# Minibinder variants against a DUF4102 domain-containing protein from Sphingomonadaceae

Target sequence: MLNDAKIRAVKPRDKAFKLTDSNRLYLLVPPSGSKLWKWSYVYDGKQKTLALGSYPLISLVQARTLRDEARSQLAEGRDPSVIRKLKIEANLEAGRNTFERVARKWHENARSQWARIHADDVIRILERDVFPIIGALPLTDLTPPKVLEVLKIVEDRGAVETAKRLRQRISAVRHA

Starting minibinder sequence: MKSFLQYARESLEEAERNGGRPNPVLAIVMVASEIYPEFREQYEEAFKEHMKKVAARRAERNQ

All structures and effects on binding described here are computed predictions, not measurements.

## 1. V25I

Judged against the reference (the best design so far, here the starting binder), the V25I variant's predicted hold on the target is neither firmer nor looser. In binder helix 2, V25 lies against target E155, and the longer isoleucine also reaches target L151 and V154. Binder V31 meanwhile loses contact with target W106, which may offset the added nonpolar packing. The replacement is not kept.

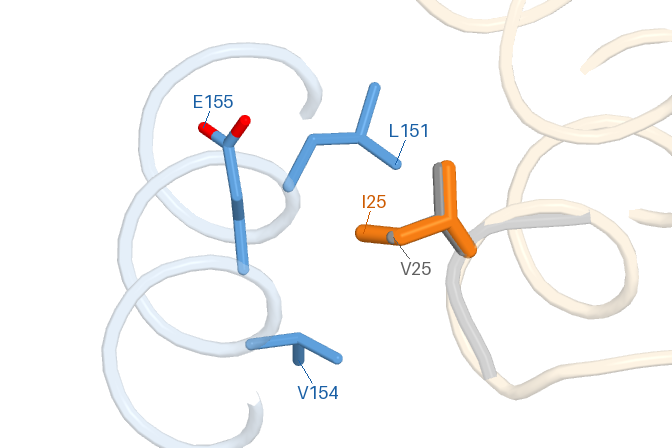
V25I beside target L151, V154 and E155, with the old side chain in gray, the new one in orange and target residues in blue. In every panel, a dashed line is a polar contact in that particular model; the text goes by what most predictions agree on, which may be fewer bonds.

## 2. E34H and F39N

Together, E34H and F39N weaken predicted binding. Position 34, in helix 2, touches target W106 as either glutamate or histidine. In helix 3, F39 covers target P144 and V147, whereas the small, polar asparagine reaches only P144.

The binder shifts, bringing its Y36 against target V147 but costing its F4 the contacts with target V147 and L151. The salt bridge from binder K2 to target E155 also breaks. Reduced nonpolar coverage at 39 is a plausible cause, although the two replacements cannot be separated. Neither is kept.

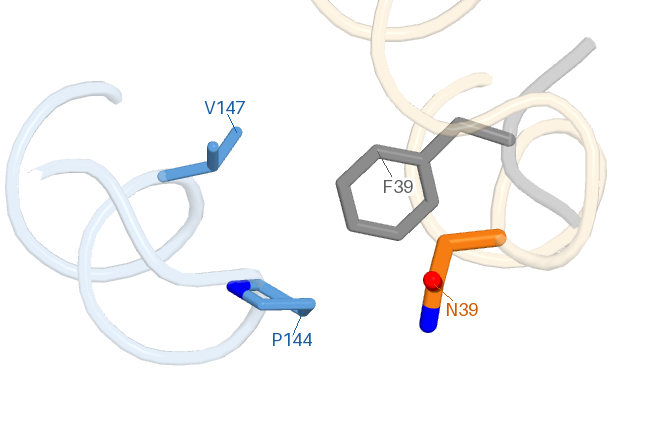
F39N with target P144 and V147.

## 3. V25N and F39E

Applied to this binder, V25N with F39E is predicted to be highly detrimental, and no reliable bound arrangement emerges. In the reference, V25 meets target E155 and F39 rests on target P144 and V147. Both positions become polar, and a charge facing proline and valine would probably be costly to shield from water. Either replacement could be responsible, and both are discarded.

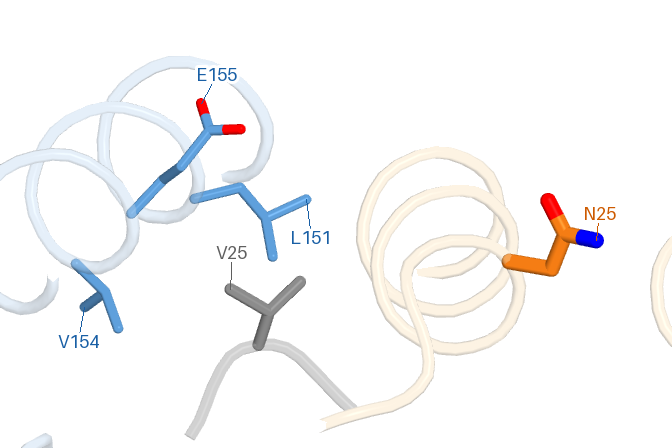
V25N, laid onto the reference pose, with target L151, V154 and E155.

## 4. V29E

V29E registers as possibly making no difference to predicted affinity. V29, in helix 2, only grazes target L151, while glutamate makes fuller contact. Binder M1 and F4 gain contact with target L148, and binder V31 loses target W106. Position 29 probably lies near enough to the interface rim for the charged tip to stay in water. The reference is unchanged.

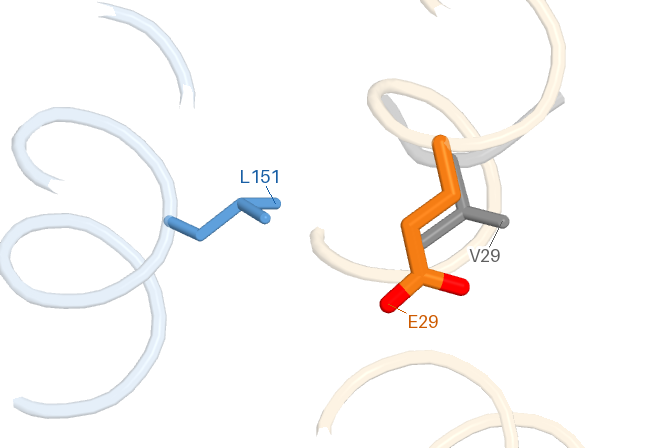
V29E next to target L151.

## 5. F4L and M30L

In the model, F4L with M30L appears to impair binding severely, leaving the binder without a dependable placement. F4, in helix 1, normally rests on target V147 and L151, and M30, in helix 2, lies against target W106 and W114. Leucine keeps both positions hydrophobic but lacks the broad face of phenylalanine and the flexible reach of methionine. Shape may therefore matter at one or both sites. The pair is dropped.

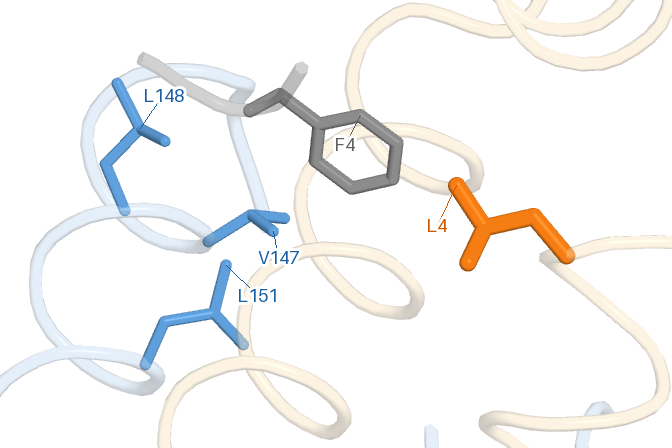
F4L, superimposed on the reference pose, with target V147, L148 and L151.

## 6. N23V and M30D

For N23V with M30D, the computed change in binding is a large decrease, with no trustworthy model of the complex. N23, in the loop before helix 2, only brushes target I125, but asparagine there may help start the helix in a way valine cannot. Aspartate at 30 puts a short, negative side chain where methionine meets target W106 and W114. Either could be disruptive, and neither is retained.

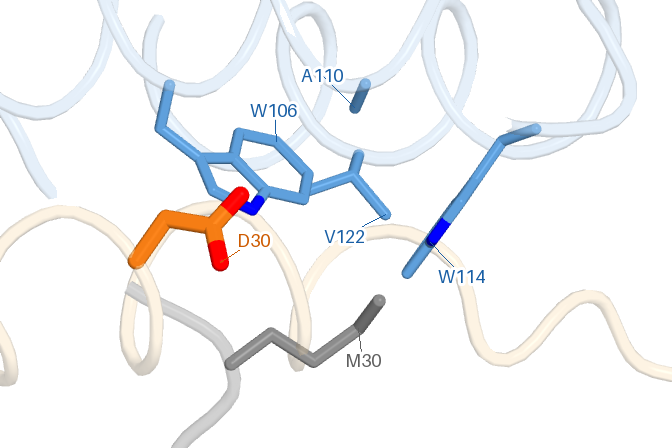
M30D, laid onto the reference pose, with target W106, A110, W114 and V122.

## 7. P24D and A32P

Compared with the reference, the variant carrying P24D and A32P has a far looser predicted hold, and its position on the target is unresolved. P24 opens helix 2 against target I125 and D129, so aspartate would face a like charge. A32 lies only just within reach of target V147, but it is well inside the helix, where proline interrupts backbone hydrogen bonding. With two plausible liabilities, the pair is set aside.

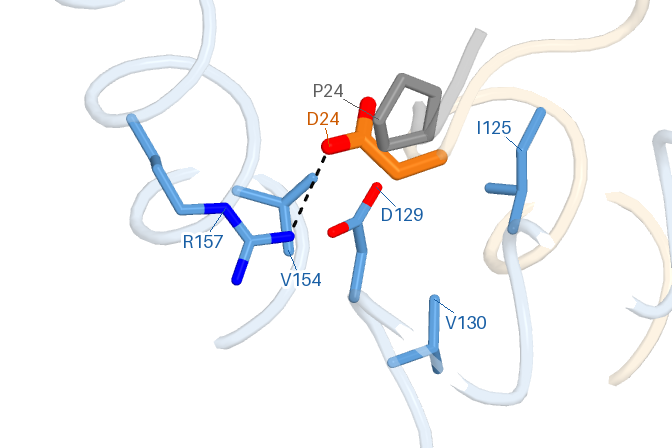
P24D with target I125, D129, V130, V154 and R157.

## 8. M30N and A32L

M30N with A32L greatly weakens predicted binding, and the model finds no convincing way to dock the binder. Asparagine is shorter and more polar than the methionine that meets target W106 and W114. Leucine adds bulk where A32 skims target V147, and light contact need not mean spare room. The individual effects are unknown, and the reference stands.

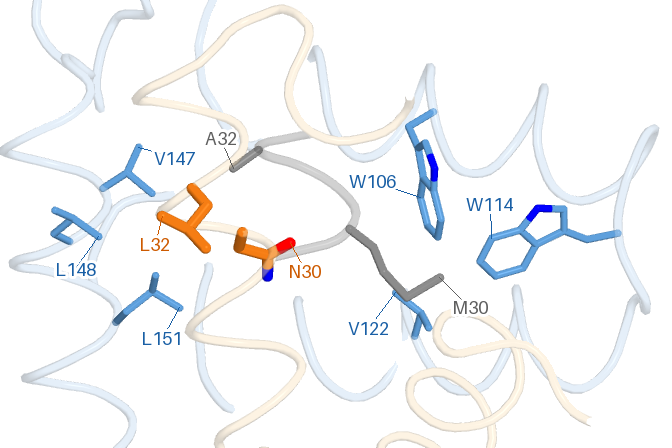
M30N and A32L, overlaid on the reference pose, with target W106, W114, V122, V147, L148 and L151.

## 9. S3A

S3A is predicted to be strongly detrimental to binding, yielding no reliable complex. Binder S3 has only marginal contact with target L148, so the contacts do not explain the result. Because it directly precedes helix 1, its hydroxyl may cap that helix, which alanine cannot do. Serine stays.

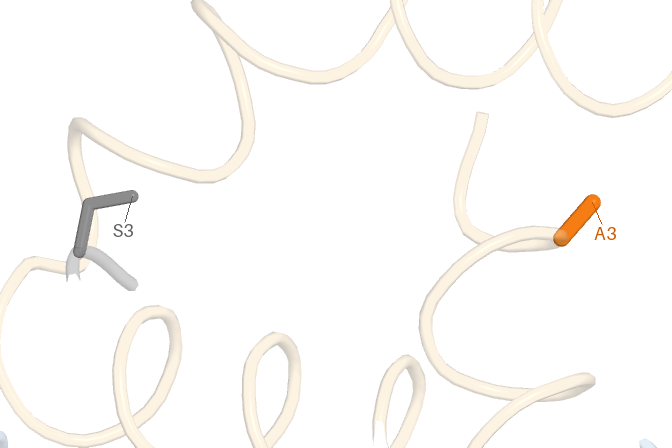
S3A, laid onto the reference pose, with no target residue close enough to draw.

## 10. Y36F

Y36F shows a possible gain in predicted affinity. In the loop after helix 2, Y36 forms a hydrogen bond to the backbone of target L142 and lies against target T143 and P144. Phenylalanine gives up that bond, keeps both packing contacts and nestles against target L142 and V147 as well.

Nearby, binder I35 gains target F99 and L142, and binder V31 gains target L126. Removing the hydroxyl seems to let the ring and its neighbours settle onto this largely nonpolar surface. This variant becomes the reference.

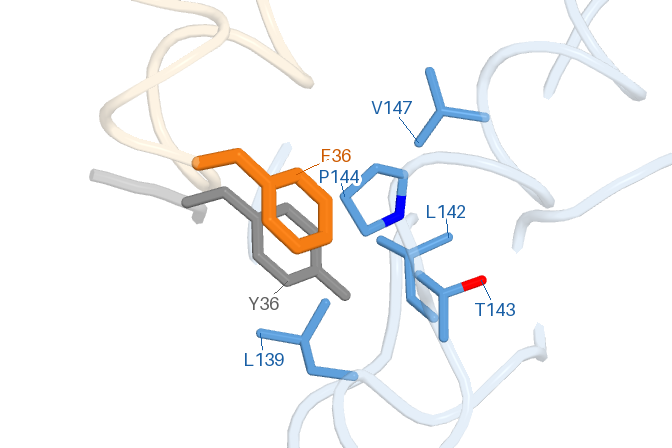
Y36F with target L139, L142, T143, P144 and V147.

## 11. A27L and V31I

A27L with V31I appears to improve modelled binding. Both lie in helix 2. A27 reaches only target L126, whereas leucine also spans target W106, V122 and I125. Isoleucine at 31 retains target F99, A103 and W106 but loses L126 in this model. Binder P22 loses target D121, and binder I35 loses target F99 and L142.

The contacts suggest that leucine fills unused hydrophobic space, but neither replacement is tested alone. Both join Y36F in the new reference.

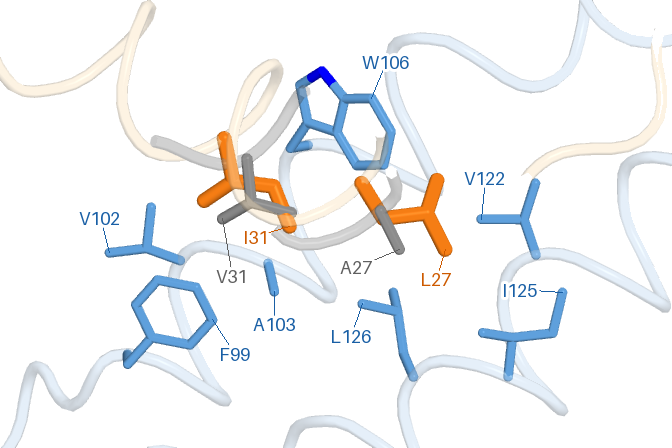
A27L and V31I with target F99, V102, A103, W106, V122, I125 and L126.

## 12. A32F and E38W

With A32F and E38W, computed binding falls sharply and no well-defined complex is obtained. In the current reference, A32 sits against target V147, while E38, in helix 3, only grazes target P144. A large ring at 32 may crowd the interface, and tryptophan at 38 adds bulk while removing a charge. The cause remains uncertain, and both are rejected.

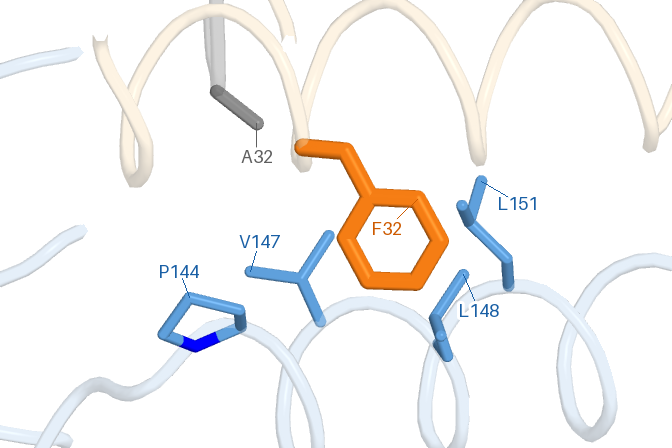
A32F, laid onto the reference pose, with target P144, V147, L148 and L151.

## 13. M30R and F39L

Judged against the reference, the variant with M30R and F39L has a firmer predicted hold. Arginine at 30 keeps methionine's contact with target W106 but not W114. Its long chain and flat, positive tip are chemically suited to lying beside an aromatic ring. Leucine at 39 covers target P144 and V147 just as phenylalanine does.

Binder P22 gains target H118 and D121, and binder V29 gains target L151, while binder V25 and F36 lose target E155 and V147, respectively. The benefit may lie in these small adjustments and cannot be assigned to either replacement. Both are carried into the new reference.

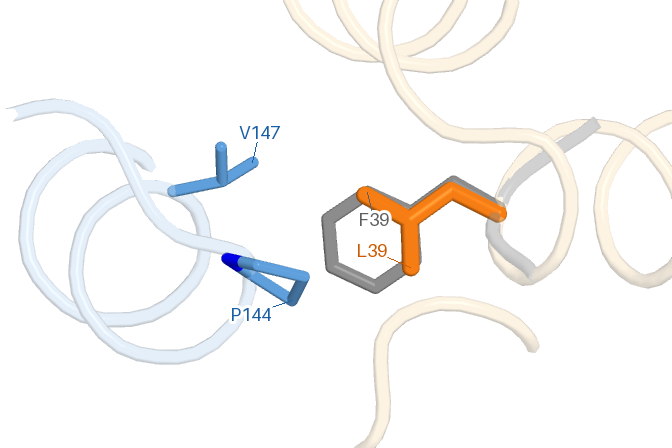
F39L with target P144 and V147.

## 14. P24L and E34I

P24L with E34I weakens predicted binding substantially. Leucine keeps proline's contacts with target I125 and D129 and adds V154, while isoleucine, like E34, touches target W106. Binder I35 and F36 also gain contacts.

However, binder P22 comes away from target D121, V122 and I125. Proline's rigidity at 24 may hold the preceding loop in place, although E34I could also contribute to the loss. Neither replacement is kept.

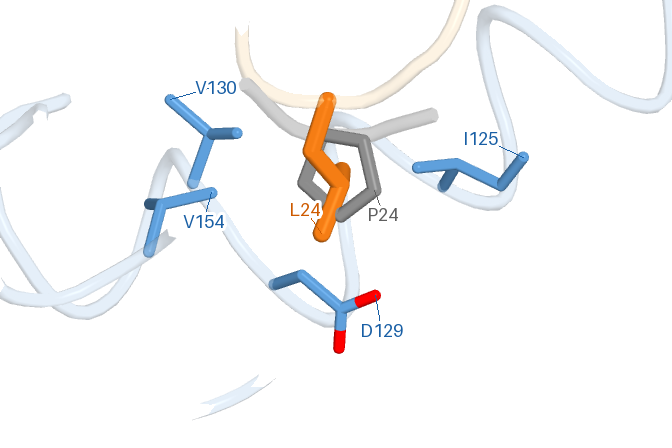
P24L with target I125, D129, V130 and V154.

## 15. L27H and L39F

Applied to the reference, L27H with L39F is predicted to be detrimental to binding. L27 spans target W106, V122, I125 and L126, whereas the more polar histidine keeps only V122. Phenylalanine at 39 meets the same target P144 and V147 as leucine. Binder V29 and E34 lose target L151 and W106, respectively, though binder F36 regains target V147.

The contacts point toward position 27, but L39F also undoes part of an earlier favourable pair. Both leucines remain.

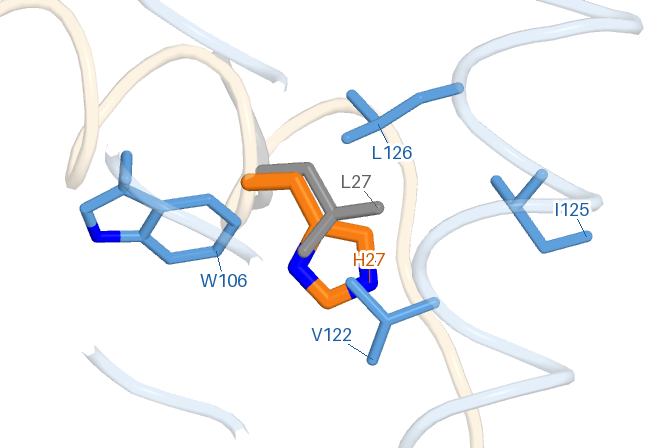
L27H with target W106, V122, I125 and L126.

## 16. F4R and I31V

F4R with I31V signals a possible large loss of predicted affinity. Arginine finds no stable partner where F4 rests on target V147 and L151. At 31, isoleucine in the current reference reaches target F99, A103, W106 and L126, and valine loses L126.

The binder moves, its Y7 leaves target L148 and L151, and its K2 loses the salt bridge to target E155. New contacts from helix 2 do not appear to compensate. Since valine at 31 is tolerated in earlier designs, displacement of helix 1 by arginine is the likelier, though unproven, explanation. The pair is discarded.

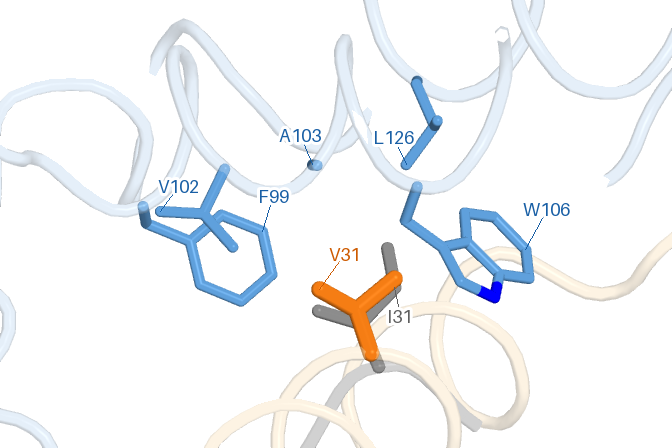
I31V with target F99, V102, A103, W106 and L126.

## 17. I28W

I28W appears to impair predicted binding severely. I28, in helix 2, fits against target V130, L151 and V154. Tryptophan loses V154 but extends to target F99, I134, L142, V147 and V150, and forms a hydrogen bond to the backbone of V147. Binder P22 loses target D121.

The broader contacts do not explain the decline. One possibility is that the ring wedges into the target's hydrophobic interior at the cost of strain. Isoleucine is retained.

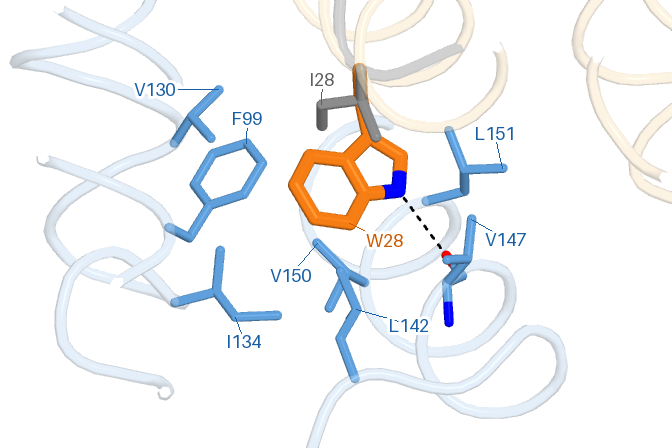
I28W with target F99, V130, I134, L142, V147, V150 and L151, with the old binder laid onto the new pose.

## 18. P24A

For P24A, the computed change in binding is a steep decrease. Proline sits against target I125 and D129, whereas alanine only skims these residues and target V130 and V154. The binder shifts, losing the salt bridge from its K2 to target E155 and the packing of its F4 against target V147 and L151. Binder E34 now forms a hydrogen bond to the backbone of target L57.

This replacement isolates position 24. Since the variants with aspartate and leucine also fare poorly, proline's shape and backbone constraint probably matter more than size alone. P24 stays.

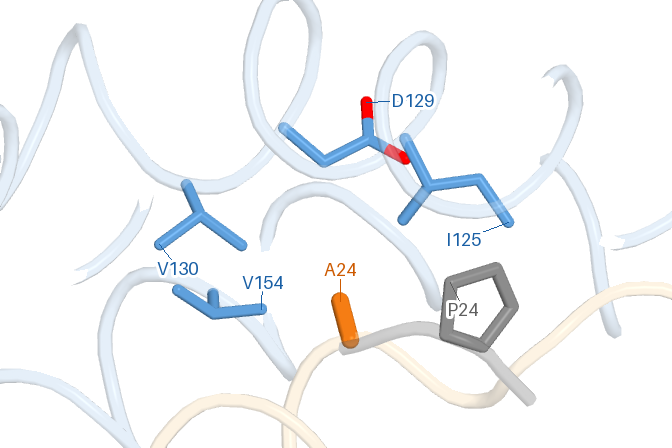
P24A with target I125, D129, V130 and V154, with the old binder laid onto the new pose.

## 19. F36Y

Relative to the reference, the F36Y variant's predicted hold is far looser. F36 lies against target L142, T143 and P144. Tyrosine keeps L142 but leaves the other two, instead touching target L139 and forming a hydrogen bond to its backbone. The binder shifts, its I35 meets target L139, and its E34 loses target W106.

The hydroxyl seems to draw the ring away from its better seat. This agrees with variant 10, where the opposite replacement is favourable, and phenylalanine is kept.

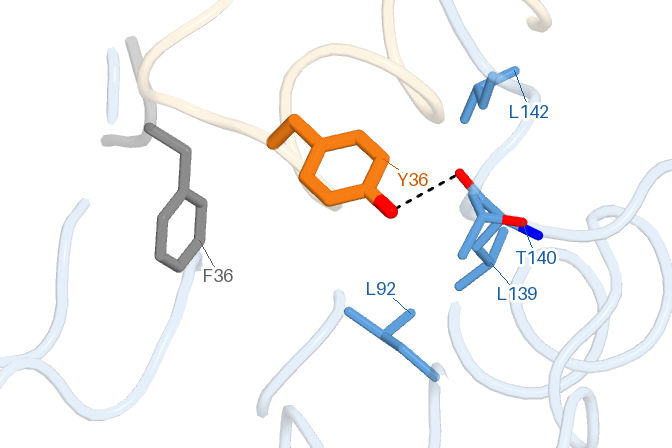
F36Y with target L92, L139, T140 and L142, with the old binder laid onto the new pose.

## The final design

The best design overall is variant 13, which carries A27L, M30R, V31I, Y36F and F39L. Its predicted binding is far better than that of the starting binder, and its interface is modelled with confidence.

Final minibinder sequence: MKSFLQYARESLEEAERNGGRPNPVLLIVRIASEIFPELREQYEEAFKEHMKKVAARRAERNQ

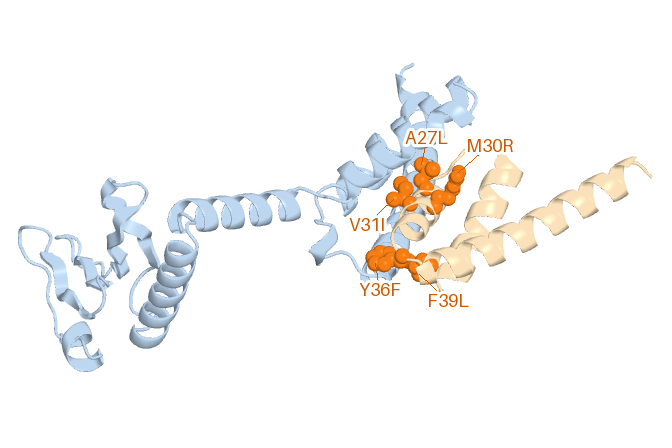
The whole final complex, with the target in pale blue, the binder in pale orange and side chains that differ from the start as orange spheres.

## What this target wants from a binder

The predictions favour a mostly nonpolar face centred on binder helix 2. Medium-sized aliphatic side chains suit its middle: L27 against target W106, V122, I125 and L126; I28 against target V130, L151 and V154; and I31 against target F99, A103, W106 and L126. Beside target W106, position 30 accepts long, flexible methionine or arginine, while shorter residues occur only in poorly faring pairs.

At one end of this helix, the predictions favour proline at 24, with binder P22 lying on target H118, D121, V122 and I125. Beyond the other end, they favour phenylalanine at 36 and a hydrophobic residue at 39, around target P144. On the flank, binder F4 and Y7 together cover target V147, L148 and L151, binder K2 pairs with target E155, and binder S3 is best left in place. Positions 25 and 29 tolerate isoleucine and glutamate, respectively, without predicted gain.

The clearest things to avoid are tryptophan at 28, tyrosine at 36 and alanine at 3 or 24. Paired replacements also caution against bulk or proline at 32 and polar side chains at 4, 27 or 39. Throughout, the predictions favour a side chain that fits the existing pose over one that merely adds contacts or a hydrogen bond.